Researcher: The target is a DUF7222 domain-containing protein from Bacteroidota.

Target sequence: MSTTRNISEKKLKKQLQKVLAENPNTVKACVIQEAFDYHNITDFFEDLLQNGCSSGMISSLIYYRDTEKFFDFHYEEIMDLKTEFEESTGEVMHIPHQLKNHLAWFSFEQVAYDLADFLGLEI

Starting minibinder: MKEVYDYLKEQLSPPDKKFVEQTQKIFGDEENKDIQRILIFLLVIMLKKRGNKVSNKEVIKLIKEAN

Co-folded model of the target and the binder:
């Protein structure tokens, strides 16, 4: 059982290395780098899907988001919708200061679910 | 505003709907209108990513009418 999981780890790493090379500076890259920093890839996805992001993962994600500038892809789309809403309604919409953290969390978990599915992990 | 949120959420696939419902329980229980609007915007973004045709103007109209 554990030996079979160890053999699969080499294949999982190769698959994720290709994805990482093709998608630099993305939430996907951040998830893959966190998976590589864990003791093994299978346990990373199992722990994340069972328990959600740990406080350590969230802190690392926020740091990478702010330094790698991948944060802006969903934020920009929300700001476009905010602008369109304000122009249509005449109302001012206030953005909560925690929005960037919520987007990081949401994007990280969404991407992690998609990657687990891509890898064929049953989670 | 709940009607607009539910209308959009019901268009998600069952796994995506379950995920959104769990996320909303953690972060979306507040009565802050701007947080509720942001959650609706996230649903619009998710639906467009899945290939659904979602009109920004139609969603904004629904949000305005829900007030």
């Amino acid at each position: 059982m554990s030996t079979t999981r160890n053999i699969s780890e080499k294949k999982l790493k190769k698959q994720l290395q290709k994805v990482l090379a093709e998608n630099p500076n993305t939430v996907k890259a951040c998830v893959i780098q966190e998976a590589f920093d864990y003791h093994n890839i299978t346990d990373f996805f199992e722990d994340l899907l069972q328990n959600g992001c740990s406080s350590g993962m969230i802190s690392s994600l926020i740091y990478y988001r702010d330094t790698e500038k991948f944060f802006d892809f969903h934020y920009e789309e929300i700001m476009d919708l905010k602008t369109e809403f304000e122009e249509s309604t005449g109302e001012v919409m206030h953005i909560p200061h925690q929005l960037k953290n919520h987007l990081a969390w949401f994007s990280f978990e969404q991407v992690a679910y998609d990657l687990a599915d891509f890898l064929g992990l049953e989670i | 505003m709940k009607e607009v949120y539910d209308y959009l959420k019901e268009q998600l696939s069952p796994p995506d709907k379950k995920f959104v419902e769990q996320t909303q329980k953690i972060f979306g229980d507040e009565e802050n209108k701007d947080i509720q609007r942001i959650l609706i915007f996230l649903l619009v973004i998710m639906l467009k990513k899945r290939g659904n045709k979602v009109s920004n103007k139609e969603v904004i109209k629904l949000i305005k009418e829900a007030n």

Modeller: All structures and binding effects here come from computation, not measurement.

Researcher: The first trial gives the binder tyrosines in place of Asp34, which hydrogen-bonds to the target's His94 backbone, and Arg37, which salt-bridges target Glu91. Which way would binding move?

Modeller: Sharply downward, the predictions say. No reliable pose emerges. Losing those polar links may be responsible, though the mutations cannot be judged separately.

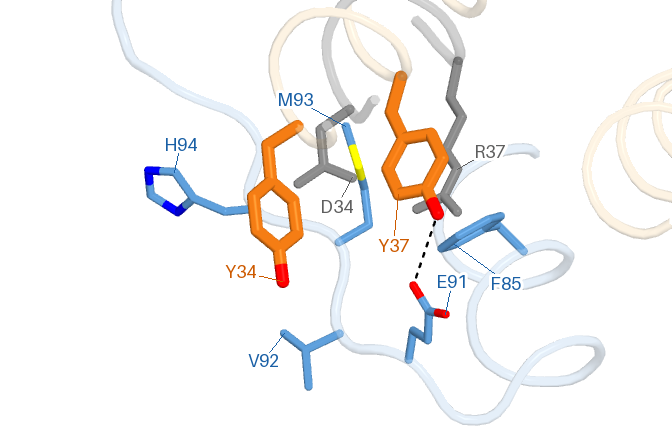
Tyrosines (orange) in place of Asp34 and Arg37 (gray), near target Glu91 and His94 (blue). Dashes in these pictures mark polar contacts in a single prediction; some don't hold up in repeat predictions, and the text doesn't count them.

Researcher: Judge tyrosine in place of Phe27, which touches target His102, with leucine in place of Ile38, which touches target Met93 and Pro96. Does binding drop?

Modeller: Yes, predicted binding drops. Tyr27 hydrogen-bonds to the target's Gln98 backbone, and Leu38 also reaches target Ile95 and Leu99. These gains leave the decline unexplained.

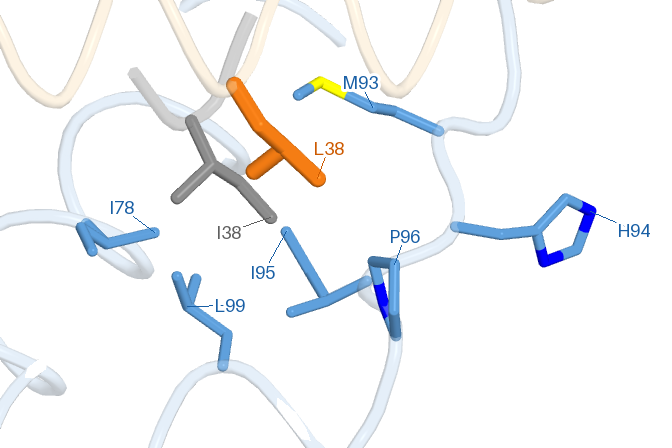
Leucine in place of Ile38, near target Met93, Ile95, Pro96 and Leu99.

Researcher: Binder Phe41 rests against target Leu81, Lys82, Phe85 and Met93. Is lysine in its place worse?

Modeller: Yes, it is predicted to be far worse, with no dependable pose. This largely hydrophobic patch probably suits an aromatic ring much better than a charge that needs water.

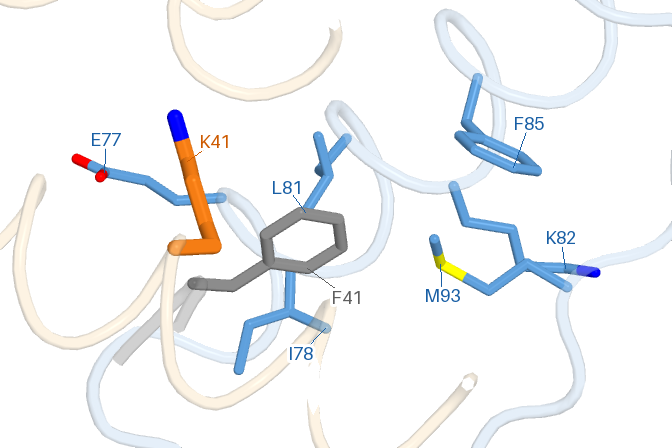
Lysine in place of Phe41, near target Leu81, Phe85 and Met93.

Researcher: What would you expect from leucine in place of Ile45, which contacts target Glu77, Ile78 and Leu81?

Modeller: I expect weaker binding. Leu45 touches target His74 and Glu77 but leaves Ile78 and Leu81, probably sacrificing hydrophobic packing. The starting design remains the parent sequence.

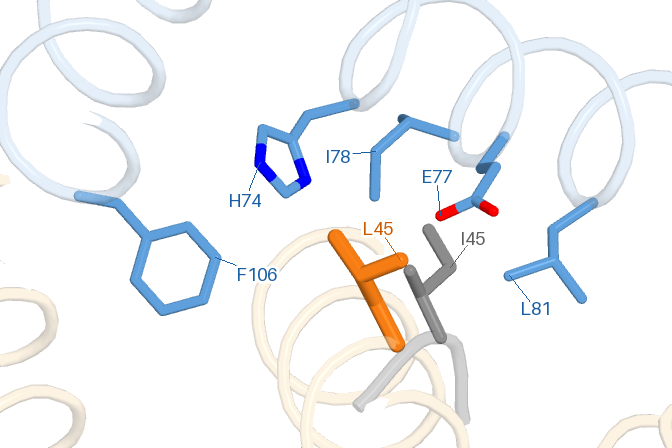
Leucine in place of Ile45, near target His74, Glu77, Ile78 and Leu81.

Researcher: Take lysine in place of Pro15, which has no consistent target contact, and valine in place of Thr23, which touches target Phe106. Do they reduce binding?

Modeller: No, they increase predicted binding, and both enter the parent sequence. Lys15 lies against target Tyr113 and salt-bridges Asp117, while Val23 meets target Trp105 and Phe106. The charge pair could help, as could exchanging a hydroxyl for a methyl beside aromatic rings.

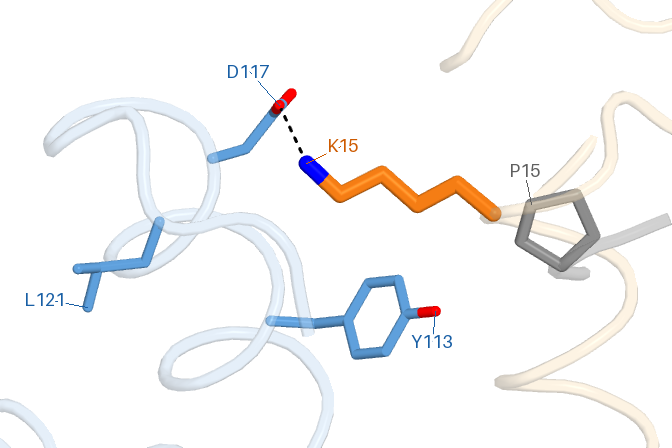
Lysine in place of Pro15, near target Tyr113 and Asp117.

Researcher: Next comes methionine in place of Glu30, which grazes target His102, with aspartate in place of Arg50, which salt-bridges target Asp114 and Asp117. Tell me whether binding changes.

Modeller: It seems to: modelled binding weakens. Neither new residue keeps a steady contact. Removing a positive partner for the target's aspartates is a plausible cause, though not isolated here.

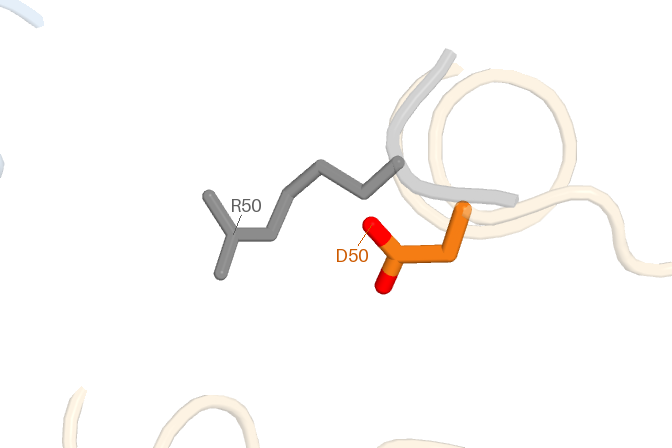
Aspartate in place of Arg50, with the old binder overlaid on the new pose.

Researcher: Binder Arg37 touches target Phe85, Met93 and Glu91, while binder Leu42 touches target His74, Ile78 and Phe106. With leucine in place of Arg37 and phenylalanine in place of Leu42, where would binding go?

Modeller: Downward, by prediction. Leu37 keeps the packing but loses the salt bridge to target Glu91, and Phe42 retains only target Phe106. The missing charge or an ill-fitting ring could each matter.

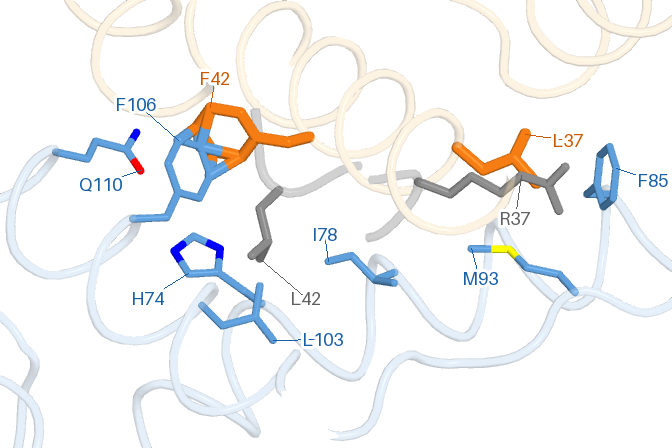
Phenylalanine in place of Leu42 and leucine in place of Arg37, near target Phe85, Met93 and Phe106.

Researcher: Judge isoleucine in place of Asp34, now against target His94 and Pro96, with phenylalanine in place of Lys49, which salt-bridges target Glu77. Does binding drop?

Modeller: Yes, computed binding drops steeply, and the binder's placement becomes uncertain. Both mutations replace charges with hydrophobic groups, perhaps where polar ones are needed.

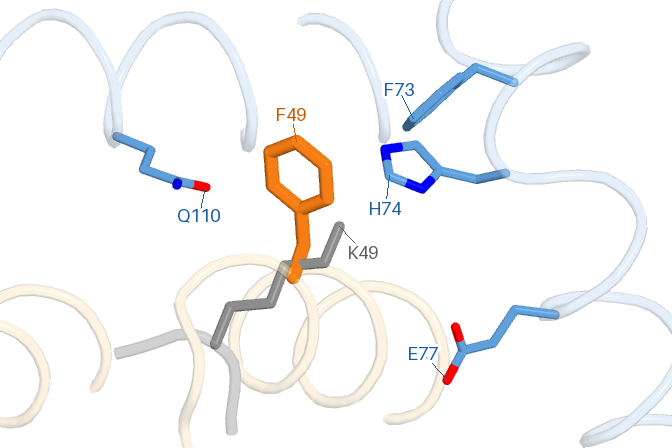
Phenylalanine in place of Lys49, near target Phe73 and Glu77.

Researcher: Consider asparagine in place of Lys18, which brushes target Gln50 and Tyr113, with valine in place of Leu42, against target His74, Ile78 and Phe106. Is that worse than the parent sequence?

Modeller: Yes, it is modelled as worse. Asn18 only brushes target Gln50, Val42 loses target His74, and binder Lys15 and Arg50 lose their salt bridges. Valine may be too short, though either mutation could contribute.

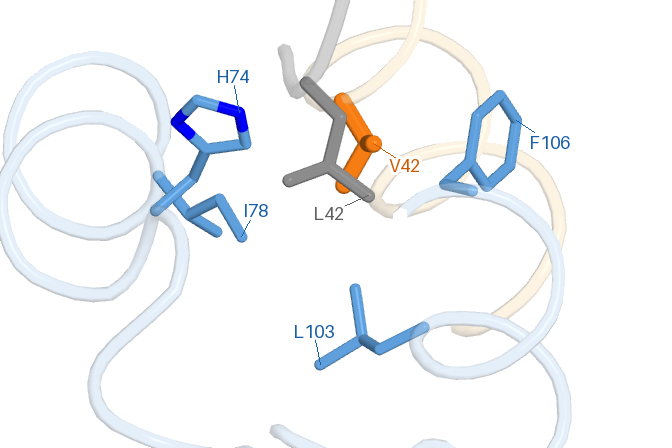
Valine in place of Leu42, near target His74, Ile78 and Phe106.

Researcher: Binder Lys15 meets target Tyr113 and Asp117, and binder Gln22 skims target Leu49 through Gly52 and Trp105. What should arginine in place of Lys15 and lysine in place of Gln22 do?

Modeller: They are expected to strengthen binding, and both join the parent sequence. Arg15 keeps those contacts and hydrogen-bonds to the target's Ile123 backbone. Lys22 salt-bridges target Glu109 and hydrogen-bonds to Tyr113 and the Leu48 and Leu49 backbones. Long, positive side chains seem suited to these oxygen-rich sites.

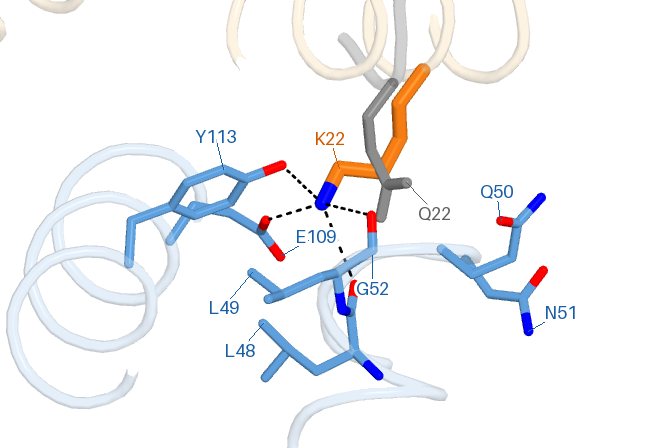
Lysine in place of Gln22, near target Leu48, Leu49, Glu109 and Tyr113.

Researcher: Does glutamine in place of Leu39, which leans on target His102, reduce binding?

Modeller: Yes, the predicted reduction is large. Gln39 scarcely reaches that histidine, and binder Lys22 loses its salt bridge. Leucine's nonpolar bulk may help seat the binder as a whole.

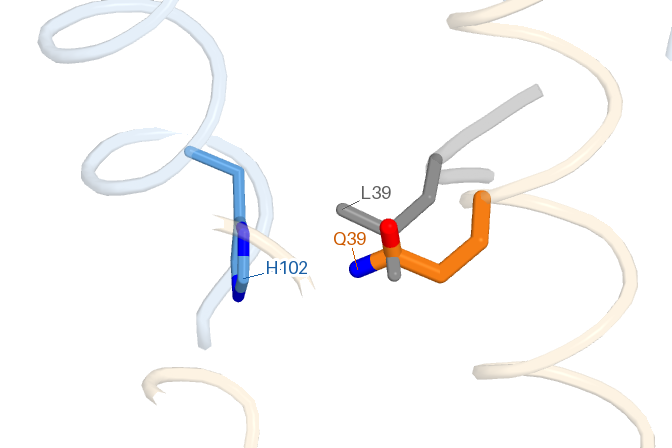
Glutamine in place of Leu39, near target His102.

Researcher: Tell me whether methionine in place of Leu42, now against target Ile78, His102 and Phe106, affects binding.

Modeller: Apparently so: computed binding weakens. Met42 keeps target Phe106 but trades the others for Phe70 and Leu103. Its longer, flexible chain may fit less snugly.

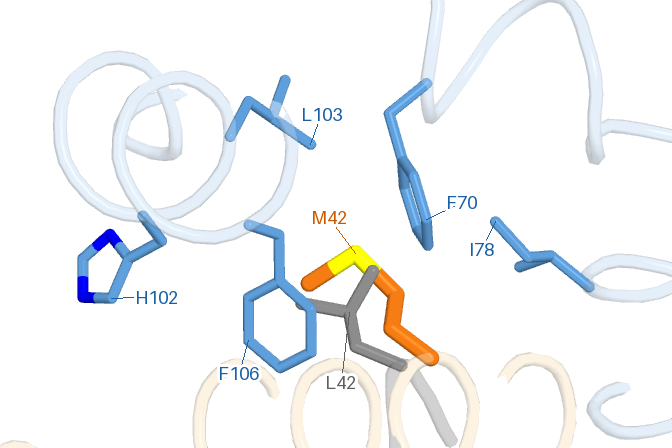
Methionine in place of Leu42, near target Phe70, Leu103 and Phe106.

Researcher: If the parent sequence takes only valine in place of Leu42, starting from those same contacts, which way would binding move?

Modeller: Far downward, in the prediction. Val42 holds only target Phe106, and binder Phe19 and Lys22 lose some contacts while others form. The site appears to need leucine's reach and shape.

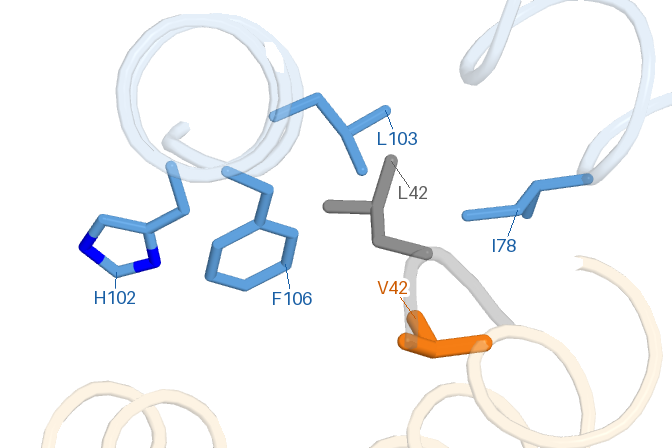
Valine in place of Leu42, near target Ile78, His102 and Phe106.

Researcher: Judge phenylalanine in place of Arg37, the partner of target Glu91, with leucine in place of Met46, which touches target Phe106 and Gln110. Does binding drop?

Modeller: Yes, predicted binding falls greatly. Phe37 stays against target Phe85 and Met93 without the salt bridge, and Leu46 keeps only target Gln110. Either loss could be costly.

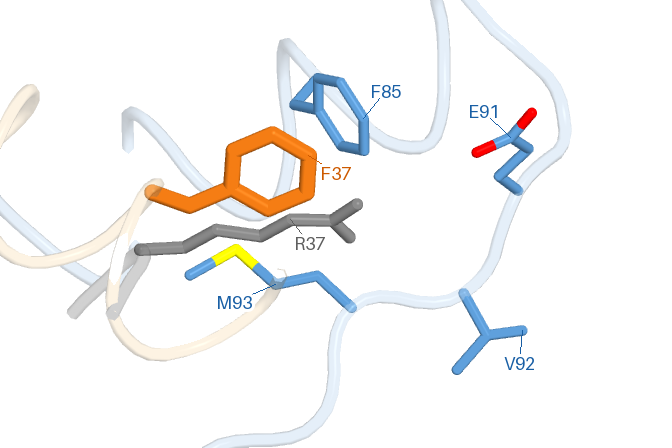
Phenylalanine in place of Arg37, near target Phe85, Glu91 and Met93.

Researcher: Binder Ile45 still contacts target Glu77, Ile78 and Leu81. Is leucine in its place worse than the current parent sequence?

Modeller: No, it is predicted to be better, and it is kept. This time Leu45 retains those contacts and adds target Phe73. The intervening mutations at binder positions 15, 22 and 23 may seat the binder so that leucine fits.

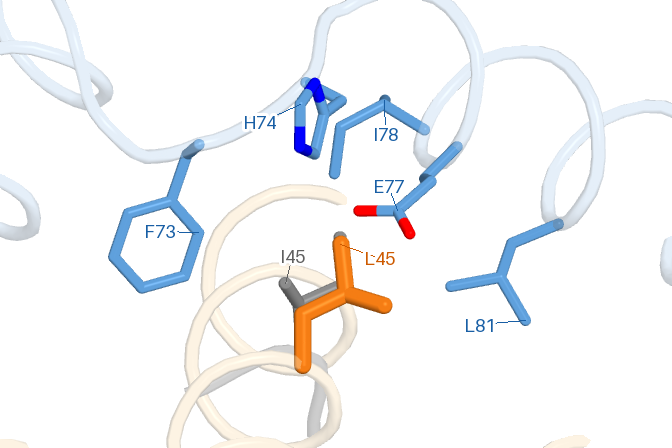
Leucine in place of Ile45, near target Phe73, Glu77, Ile78 and Leu81.

Researcher: What would you expect from valine in place of Lys18, which now has no lasting target contact?

Modeller: I expect it to weaken binding. Val18 just grazes target Leu49, and binder Leu45 loses target Ile78. The local contacts offer no clear explanation.

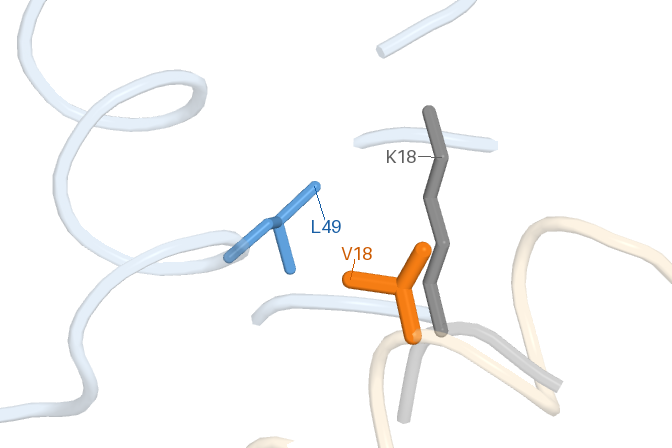
Valine in place of Lys18, near target Leu49.

Researcher: Which design is best overall?

Modeller: The one carrying Arg15, Lys22, Val23 and Leu45, predicted to bind far better than the start, with a confidently modelled interface.

Final sequence: MKEVYDYLKEQLSPRDKKFVEKVQKIFGDEENKDIQRILIFLLVLMLKKRGNKVSNKEVIKLIKEAN

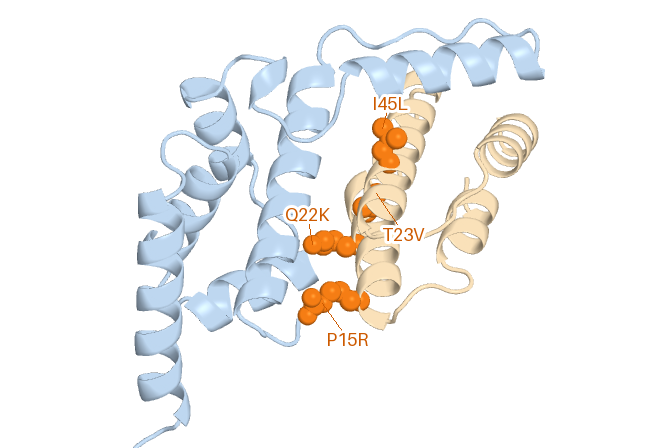
The final complex, with the target pale blue, the binder pale orange and mutated side chains as orange spheres.

Researcher: What does this target want from a binder?

Modeller: The predictions favor a hydrophobic center on the binder's third helix: Phe41 against target Leu81, Phe85 and Met93, Leu39 against target His102, and Leu42 against target Ile78 and Phe106. Binder Leu45 extends this to target Phe73, though it helps only in the later parent sequence. On the second helix, Phe19 and Val23 cover target Trp105 and Phe106.

Around that center they favor positive side chains: binder Arg15 and Arg50 for target Asp117, Lys22 for target Glu109, and Arg37 for target Glu91. Binder Asp34 and Lys49 seem best left polar. These charge preferences rest on paired mutations, so each is less certain alone.

They disfavor lysine at binder position 41, glutamine at 39, and shorter, longer or aromatic replacements for Leu42, as well as giving up salt bridges for hydrophobic bulk.